# Substitutions in a nanobody against the PNPLA domain of yeast triacylglycerol lipase 3

Our target is the PNPLA domain of triacylglycerol lipase 3 from Saccharomyces cerevisiae: LILQGGSLFGLFHLGVIRGLLLQDLMPNIISGSSMGACVASLFGCLSNEQLKQLLTDDNLLNIIKNDVDLLKSCGYGNLEQHLNLGTLIQNLIHHGYSQDVYLFIRFVMKYIVKEKTFEEVYQITGKVFNIVIHPTDKSCPNLLNYVTTPNVLIKSAIECSLGSGVISEDTSLLCKNLENEIEPFLNIN

Our starting nanobody, numbered sequentially along the chain, is: QVQLQESGGGLVQPGGSLRLSCAASGFTFSESNMYWVRQAPEKGLEWVSTISFFGGDTYYKDSVKGRFTVSRDNAKNTLYLQMNSLKPEDAAQYYCARNFSSRNLRKYRGQGTQVTVSS

Computed backbone of the complex, before any changes:
């Protein structure tokens, strides 16, 4: 399954994943770019049972409602007026990178992905997922996963994909070294 | 055209503190990841800290974790580095940068500010 990026279709990716999950039709490998990278990471970092619980019982919205600092950082003043599925979809359509898309991405990064690498997540869930980027440096692969970039922080890969999708002048990947310390994936010369 | 101007360096005793500033212009600061890098004499550039454009997440080289704090003020187009508990090995020319890829680093860093740590 390939989840093409674009903030307009971000919440529809969640609907597709939820539908496949409830019908036991989940693919073995999911790839994504931009917003699809965030959804692919959600798939890869959680077991199918955890993902099912998160997506079916409004647990996502309940967790978000209780994180006042996260809500303030995303520009929410009154949560109840802005956090239902219909409002999220309307904001996405009318505002591009809407507050609701931003909030969802921040949630995934903060509570699901954290500072894990592709290898660490693979050891936890056994799932394979890919984040698609467009590197300007030939030393970096286009497809980031536990095979190609095992020690890269998934969070930094999502941020790269959300930007221009290019490892370029504005974004760089971070990784963990052999001592489990964070450092740049592409070294400074 | 991109312009970055570092300031706030100086001489400090071991254990002392300094706060570096970086005034930015010529690009959309609020949409850029920002970096602190440093260079000691006759050594290569060393990554120190990153602050993300997305949500303001911060990352640090392990040797400075807990002592240094990166922050930004998007309204002022200014990047900061609070350096506490300074050690002699922290002495270097400090640069703020928009990117730390080897291809474009000179275009996207300032002239630097010197930090000296001595008794």

Every structure and binding effect here is computed, and none is measured.

## p.Ser102Thr

After p.Ser102Thr, we predict a slight loss in affinity relative to the parent sequence, which we keep. Ser102, in the binder's CDR3, only grazes target Asn189, and threonine finds no lasting partner. The binder shifts, gaining a hydrogen bond from its Asn33 to target Ser172 but losing one from its Gly55 backbone to target Tyr102.

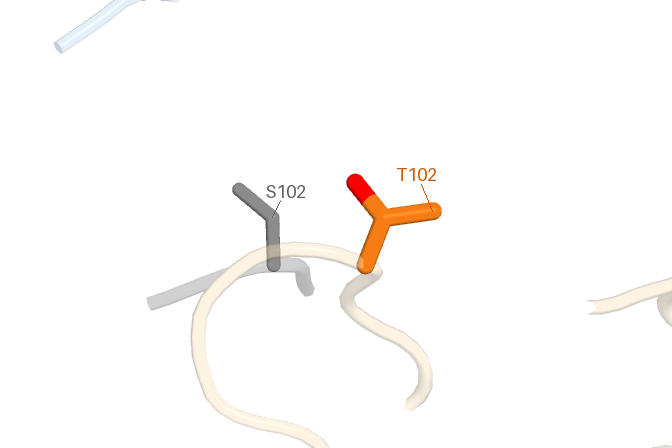
Here is p.Ser102Thr, with the old binder overlaid on the new pose, the old side chain gray and the new orange; target residues, elsewhere blue, are too distant to draw. Throughout, dashed lines are the polar contacts of just the one model drawn; the text counts only contacts that most of the models share.

## p.Asn33Thr

The computed effect of p.Asn33Thr, in CDR1, is neutral, so the parent sequence stays. Asparagine only brushes the target, whereas threonine hydrogen-bonds to target Thr171 and rests against it. Meanwhile, binder Ser52 loses its hydrogen bond to target Glu159, and binder Asp57 its salt bridge to target Lys155. The gains and losses plausibly cancel.

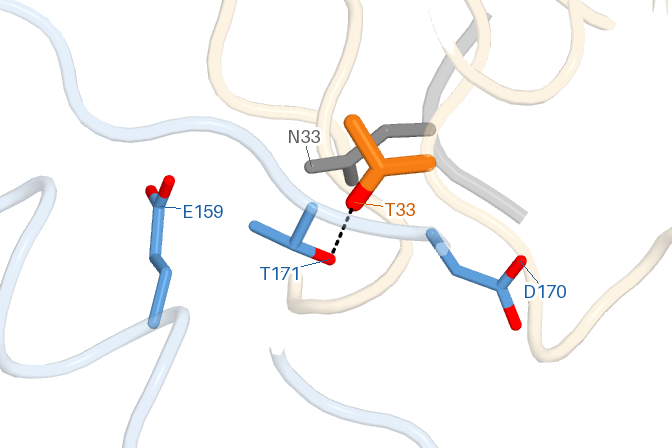
We see p.Asn33Thr beside target Glu159, Asp170 and Thr171.

## p.Asn99Arg

With p.Asn99Arg in place, modelled binding is about the same, and we keep asparagine. This CDR3 residue hydrogen-bonds to the target's Ser172 and Glu169 backbone. The longer, positive arginine instead forms a salt bridge with target Asp137 and a hydrogen bond to Ser139, as the binder repositions. A new salt bridge need not bring a net gain.

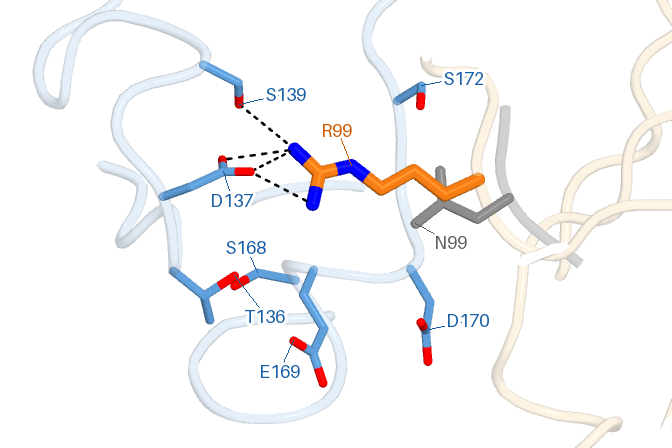
Around p.Asn99Arg lie target Asp137, Ser139, Glu169 and Ser172.

## p.Phe100Gln

If p.Phe100Gln is tested, we expect it to come out level with the parent sequence, which stays. In CDR3, Phe100 lies against target Ser172, Pro184 and Ile188. Glutamine gives up Ile188, retains the others and hydrogen-bonds to the Ser172 backbone, which may compensate for the missing ring.

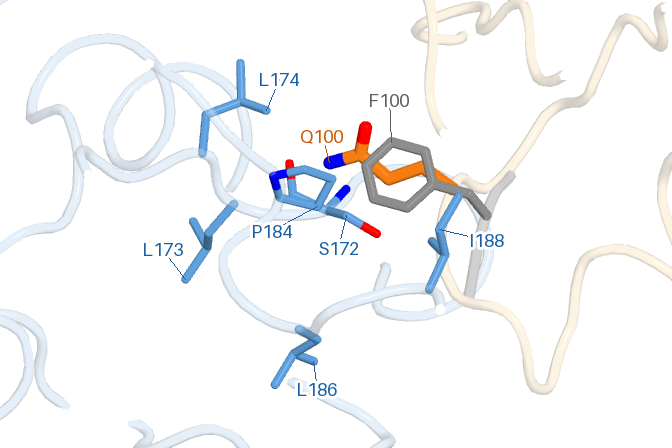
This is p.Phe100Gln among target Ser172, Pro184 and Ile188.

## p.Ser52Thr

With p.Ser52Thr, predicted binding weakens, so serine remains. Ser52, in CDR2, hydrogen-bonds to target Glu159. Threonine also has a hydroxyl, but its extra methyl may crowd the site. That is conjecture, because this mutant cannot be placed reliably on the target.

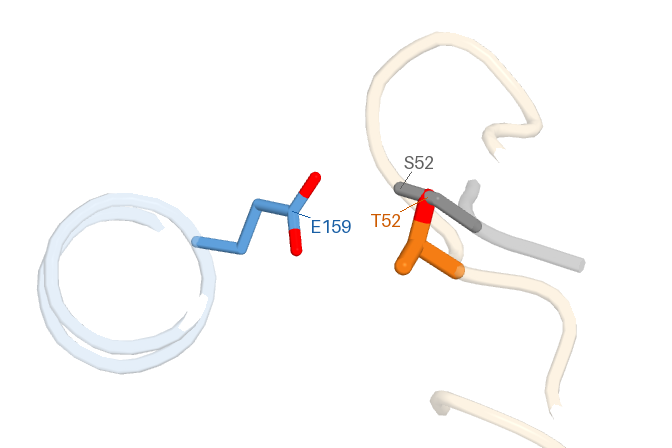
We see p.Ser52Thr with target Glu159.

## p.Asn99Lys

For the p.Asn99Lys mutant, the computed verdict is an equivalent binder, and we pass it over. Lysine gives up asparagine's hydrogen bonds and merely skims target Ser168 and Glu169. New contacts elsewhere, including binder Phe54 against target Leu162, may make up the difference.

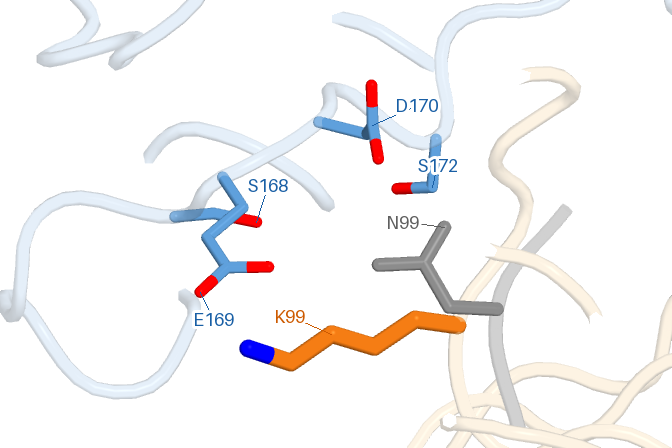
Target Ser168, Glu169, Asp170 and Ser172 accompany p.Asn99Lys.

## p.Asn99Ser

After p.Asn99Ser, we predict a gain in affinity, and this mutant becomes the parent sequence. Serine keeps the hydrogen bond to target Ser172 but drops the one to the Glu169 backbone. Next door, binder Phe100 now reaches target Leu174, so perhaps the small side chain lets CDR3 settle better. The gain comes despite lost hydrogen bonds at binder Ser52 and Gly55.

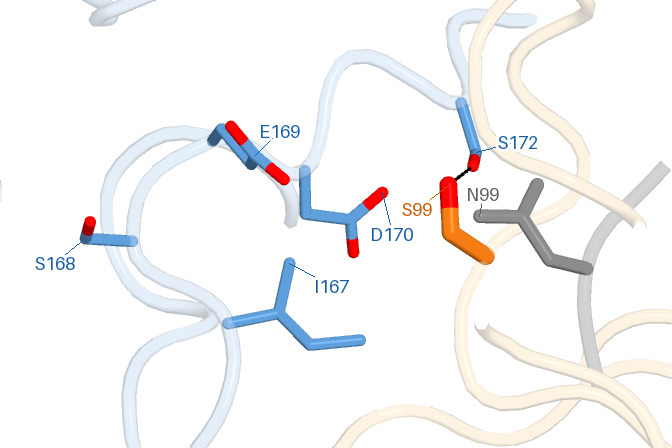
Here is p.Asn99Ser near target Glu169, Asp170 and Ser172.

## p.Phe100Tyr

The modelled effect of p.Phe100Tyr is unfavorable for binding, so phenylalanine stays. Tyrosine hydrogen-bonds to the backbone of target Leu173 and meets Asn187, but loses phenylalanine's contacts with target Leu174 and Ile188 as the pose changes. Satisfying the added hydroxyl may pull the ring off those nonpolar partners.

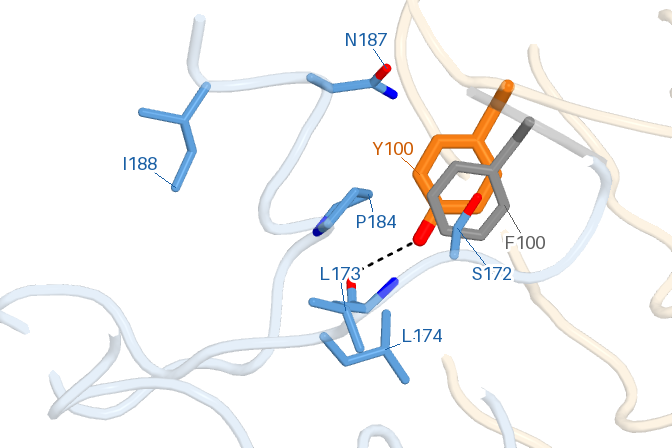
We see p.Phe100Tyr with target Leu173, Leu174, Asn187 and Ile188.

## p.Ser32Tyr

With p.Ser32Tyr in place, predicted binding is weaker, and we keep the parent sequence. Ser32, in CDR1, has no stable partner, while tyrosine leans on target Asp170. Binder Tyr35 then trades its hydrogen bond to that aspartate's side chain for bonds to the target backbone, and binder Phe54 leaves target Met109. These rearrangements may cost more than the ring adds.

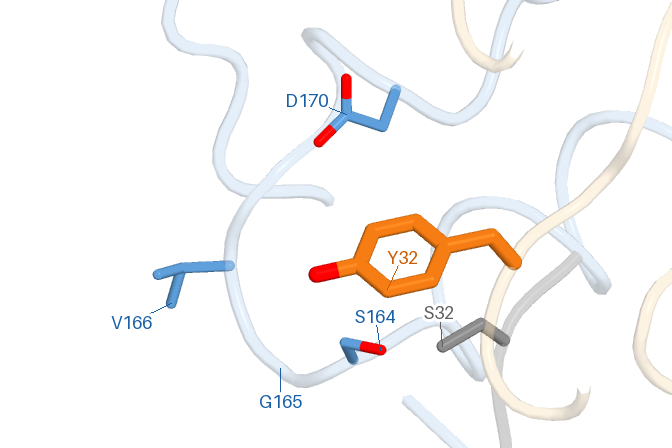
This is p.Ser32Tyr beside target Ser164, Gly165, Val166 and Asp170.

## p.Ser102Arg

If p.Ser102Arg is tested, we expect it to fall far behind the parent sequence, so we drop it. Serine lightly touches target Asp137 and Asn187 through Asn189; arginine only grazes Glu169 and Leu186. The binder moves, and its framework Leu45 leaves target Ile188. Taken with threonine, this suggests that extra bulk here disturbs the pose.

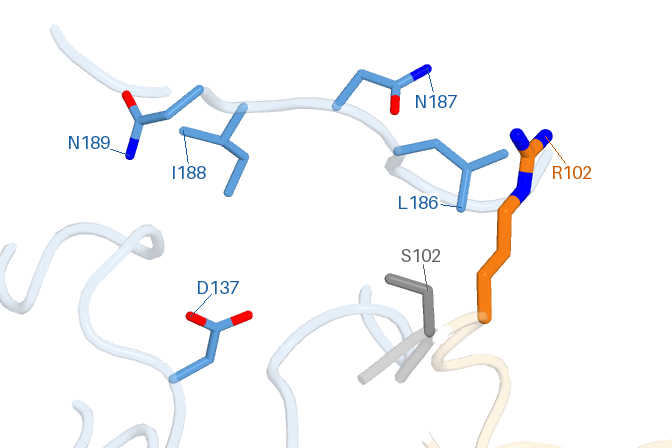
Target Asp137 and Leu186 through Asn189 appear with p.Ser102Arg.

## p.Phe53Tyr

With p.Phe53Tyr, computed binding improves slightly, and we carry the substitution forward. This CDR2 ring moves from target Tyr102 and Leu162 to Gly163, while binder Asp62 gains a hydrogen bond to the backbone of target Ile182. These contacts do not clearly explain the small advantage.

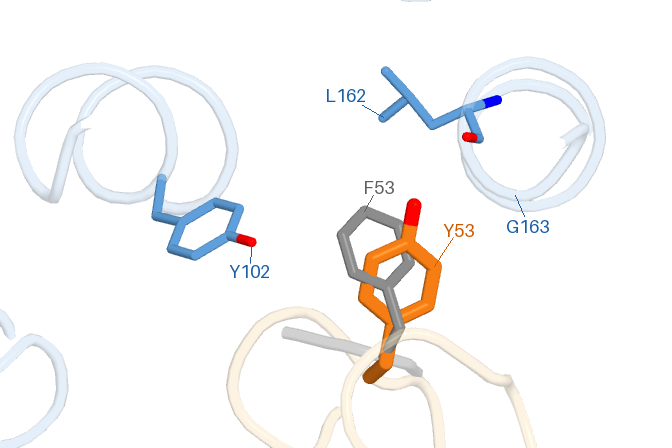
Here is p.Phe53Tyr with target Tyr102, Leu162 and Gly163.

## p.Gly55Arg

For the p.Gly55Arg mutant, the predicted verdict is a severely impaired binder, so glycine remains. Gly55, in CDR2, just reaches target Arg106. Arginine would bring bulk and a like charge, and would restrict the loop's backbone. With no trustworthy pose for the mutant, we cannot choose among these explanations.

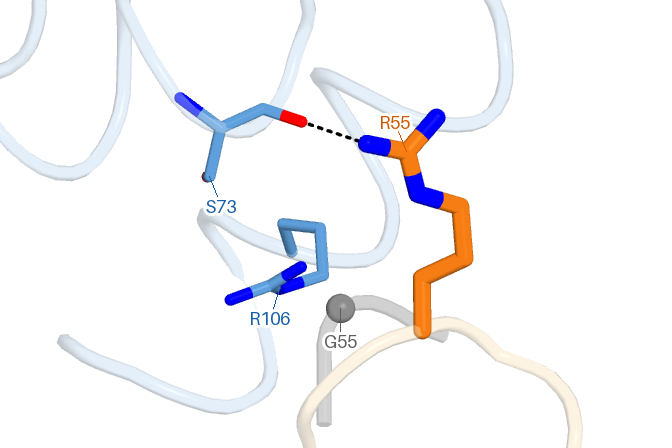
We see p.Gly55Arg with target Ser73 and Arg106.

## p.Ser99Gln

After p.Ser99Gln, we predict a large loss in affinity, and serine stays. In the current parent sequence, Ser99 hydrogen-bonds to target Asp170 and Ser172. Glutamine bonds to Glu169 instead, the binder shifts, and its Leu45 loses target Ile188. Like arginine and lysine, glutamine may be too long to keep the Ser172 bond, though length alone does not explain so large a drop.

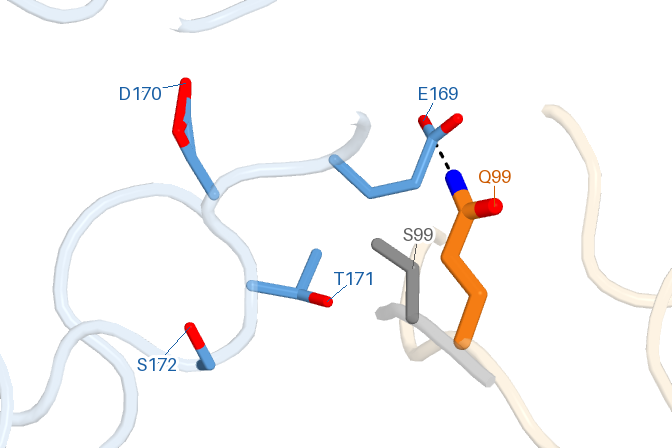
Target Glu169, Asp170, Thr171 and Ser172 accompany p.Ser99Gln.

## p.Tyr53Asn

The computed effect of p.Tyr53Asn is favorable for binding, giving us a new parent sequence. Where tyrosine rests on target Gly163, asparagine nestles against target Tyr102 and hydrogen-bonds to it, while its backbone bonds to target Arg106. Binder Ser52 regains its bond to target Glu159, and binder Phe54 reaches target Tyr97. A compact polar residue seems to seat CDR2 better than either ring.

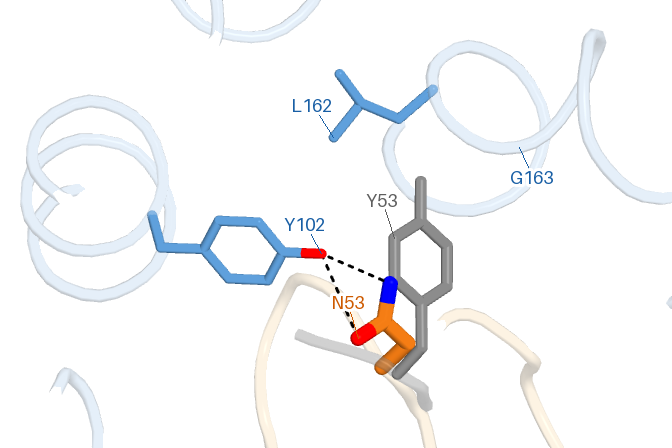
This is p.Tyr53Asn beside target Tyr102, Leu162 and Gly163.

## p.Arg103Leu

With p.Arg103Leu in place, modelled binding is weaker, so we retain arginine. In CDR3, Arg103 hardly meets target Thr136, whereas leucine sits against Thr136 and Asp137. But binder Asn53 loses its hold on target Tyr102, and the binder's Leu45 backbone loses its bond to target Asn189. The distant losses appear to outweigh the local gain.

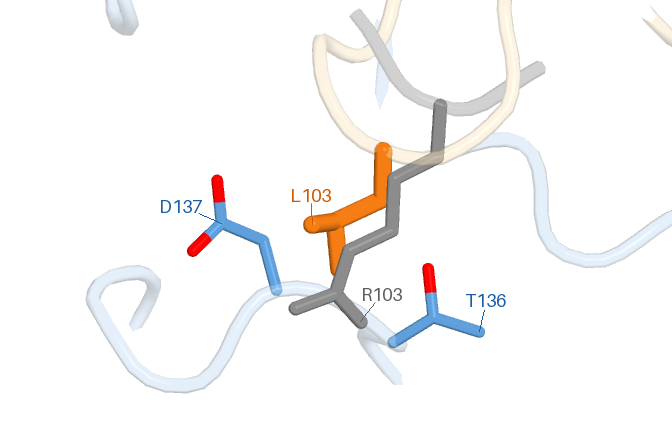
Here is p.Arg103Leu with target Thr136 and Asp137.

## p.Phe100Ser

If p.Phe100Ser is tested, we expect it to trail the parent sequence by a wide margin, and we discard it. Phe100 now spans target Ser172, Leu173, Leu174, Pro184 and Ile188. Serine is probably too small to cover that largely nonpolar surface, although the mutant gives no dependable pose to inspect.

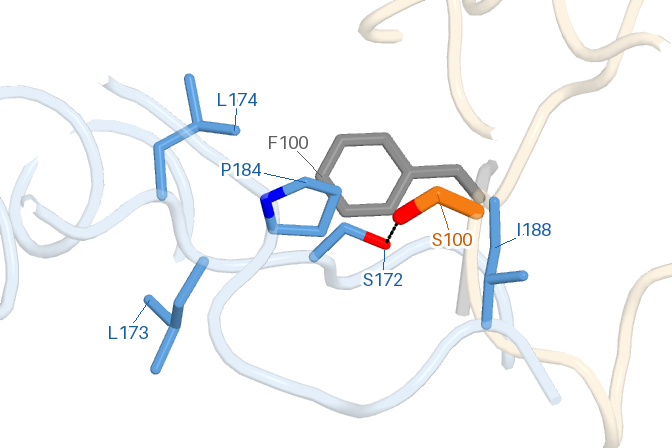
Around p.Phe100Ser lie target Ser172, Leu173, Leu174, Pro184 and Ile188.

## p.Phe54Val

With p.Phe54Val, predicted binding weakens, and the parent sequence stands. In CDR2, Phe54 contacts target Tyr97, Tyr102, Ile105, Glu159 and Leu162. Valine keeps only Tyr102 and Ile105, and binder Ser52 and Asn53 lose hydrogen bonds. This site apparently needs reach as well as hydrophobicity.

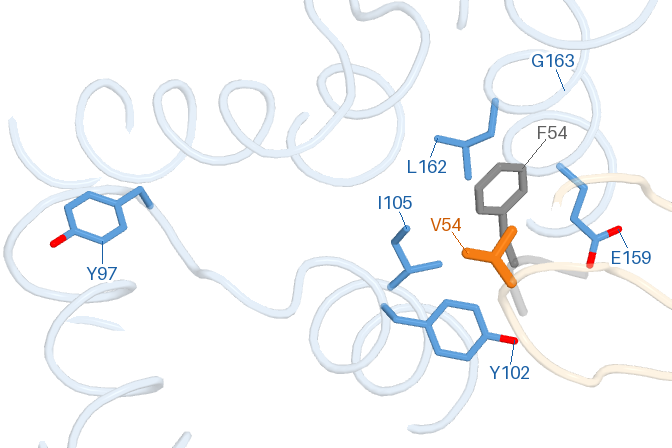
We see p.Phe54Val among target Tyr97, Tyr102, Ile105, Glu159 and Leu162.

## p.Phe53Asn/p.Asn99Ser

Our best design overall carries p.Phe53Asn/p.Asn99Ser. It is predicted to bind far better than the starting nanobody, with a confidently modelled interface.

Its sequence is: QVQLQESGGGLVQPGGSLRLSCAASGFTFSESNMYWVRQAPEKGLEWVSTISNFGGDTYYKDSVKGRFTVSRDNAKNTLYLQMNSLKPEDAAQYYCARSFSSRNLRKYRGQGTQVTVSS

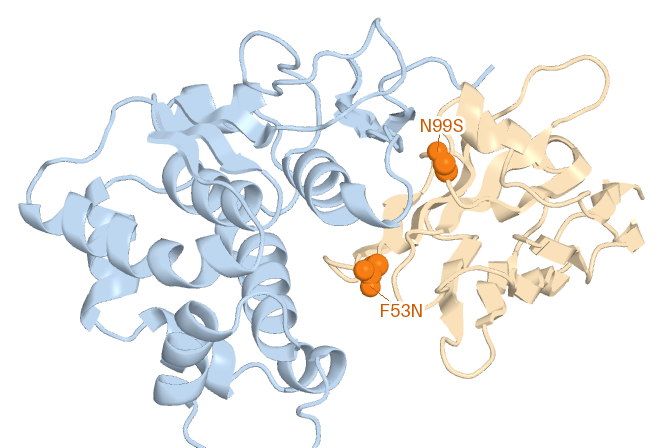
The whole complex shows the target in pale blue, the binder in pale orange, and the side chains of p.Phe53Asn/p.Asn99Ser as orange spheres.

So what does this target want? In the binder's CDR2, the predictions favor a large aromatic residue at 54, against target Tyr102, Ile105 and Leu162. Its favored neighbors are compact: serine at 52 for target Glu159, asparagine at 53 for target Tyr102, and glycine at 55.

In CDR3, they favor serine at 99, bonding to target Asp170 and Ser172, and phenylalanine at 100, covering target Leu174, Pro184 and Ile188, although glutamine matches it in the starting background. The binder's framework Leu45 and Trp47 share that nonpolar patch, and its Asp57 pairs with target Lys155, but no mutant probes those positions.

The predictions argue against enlarging binder positions 32, 52, 55 and 102, lengthening Ser99, shrinking Phe54, placing serine or tyrosine at 100, or putting leucine at 103. They favor new contacts that leave both loops seated on the target.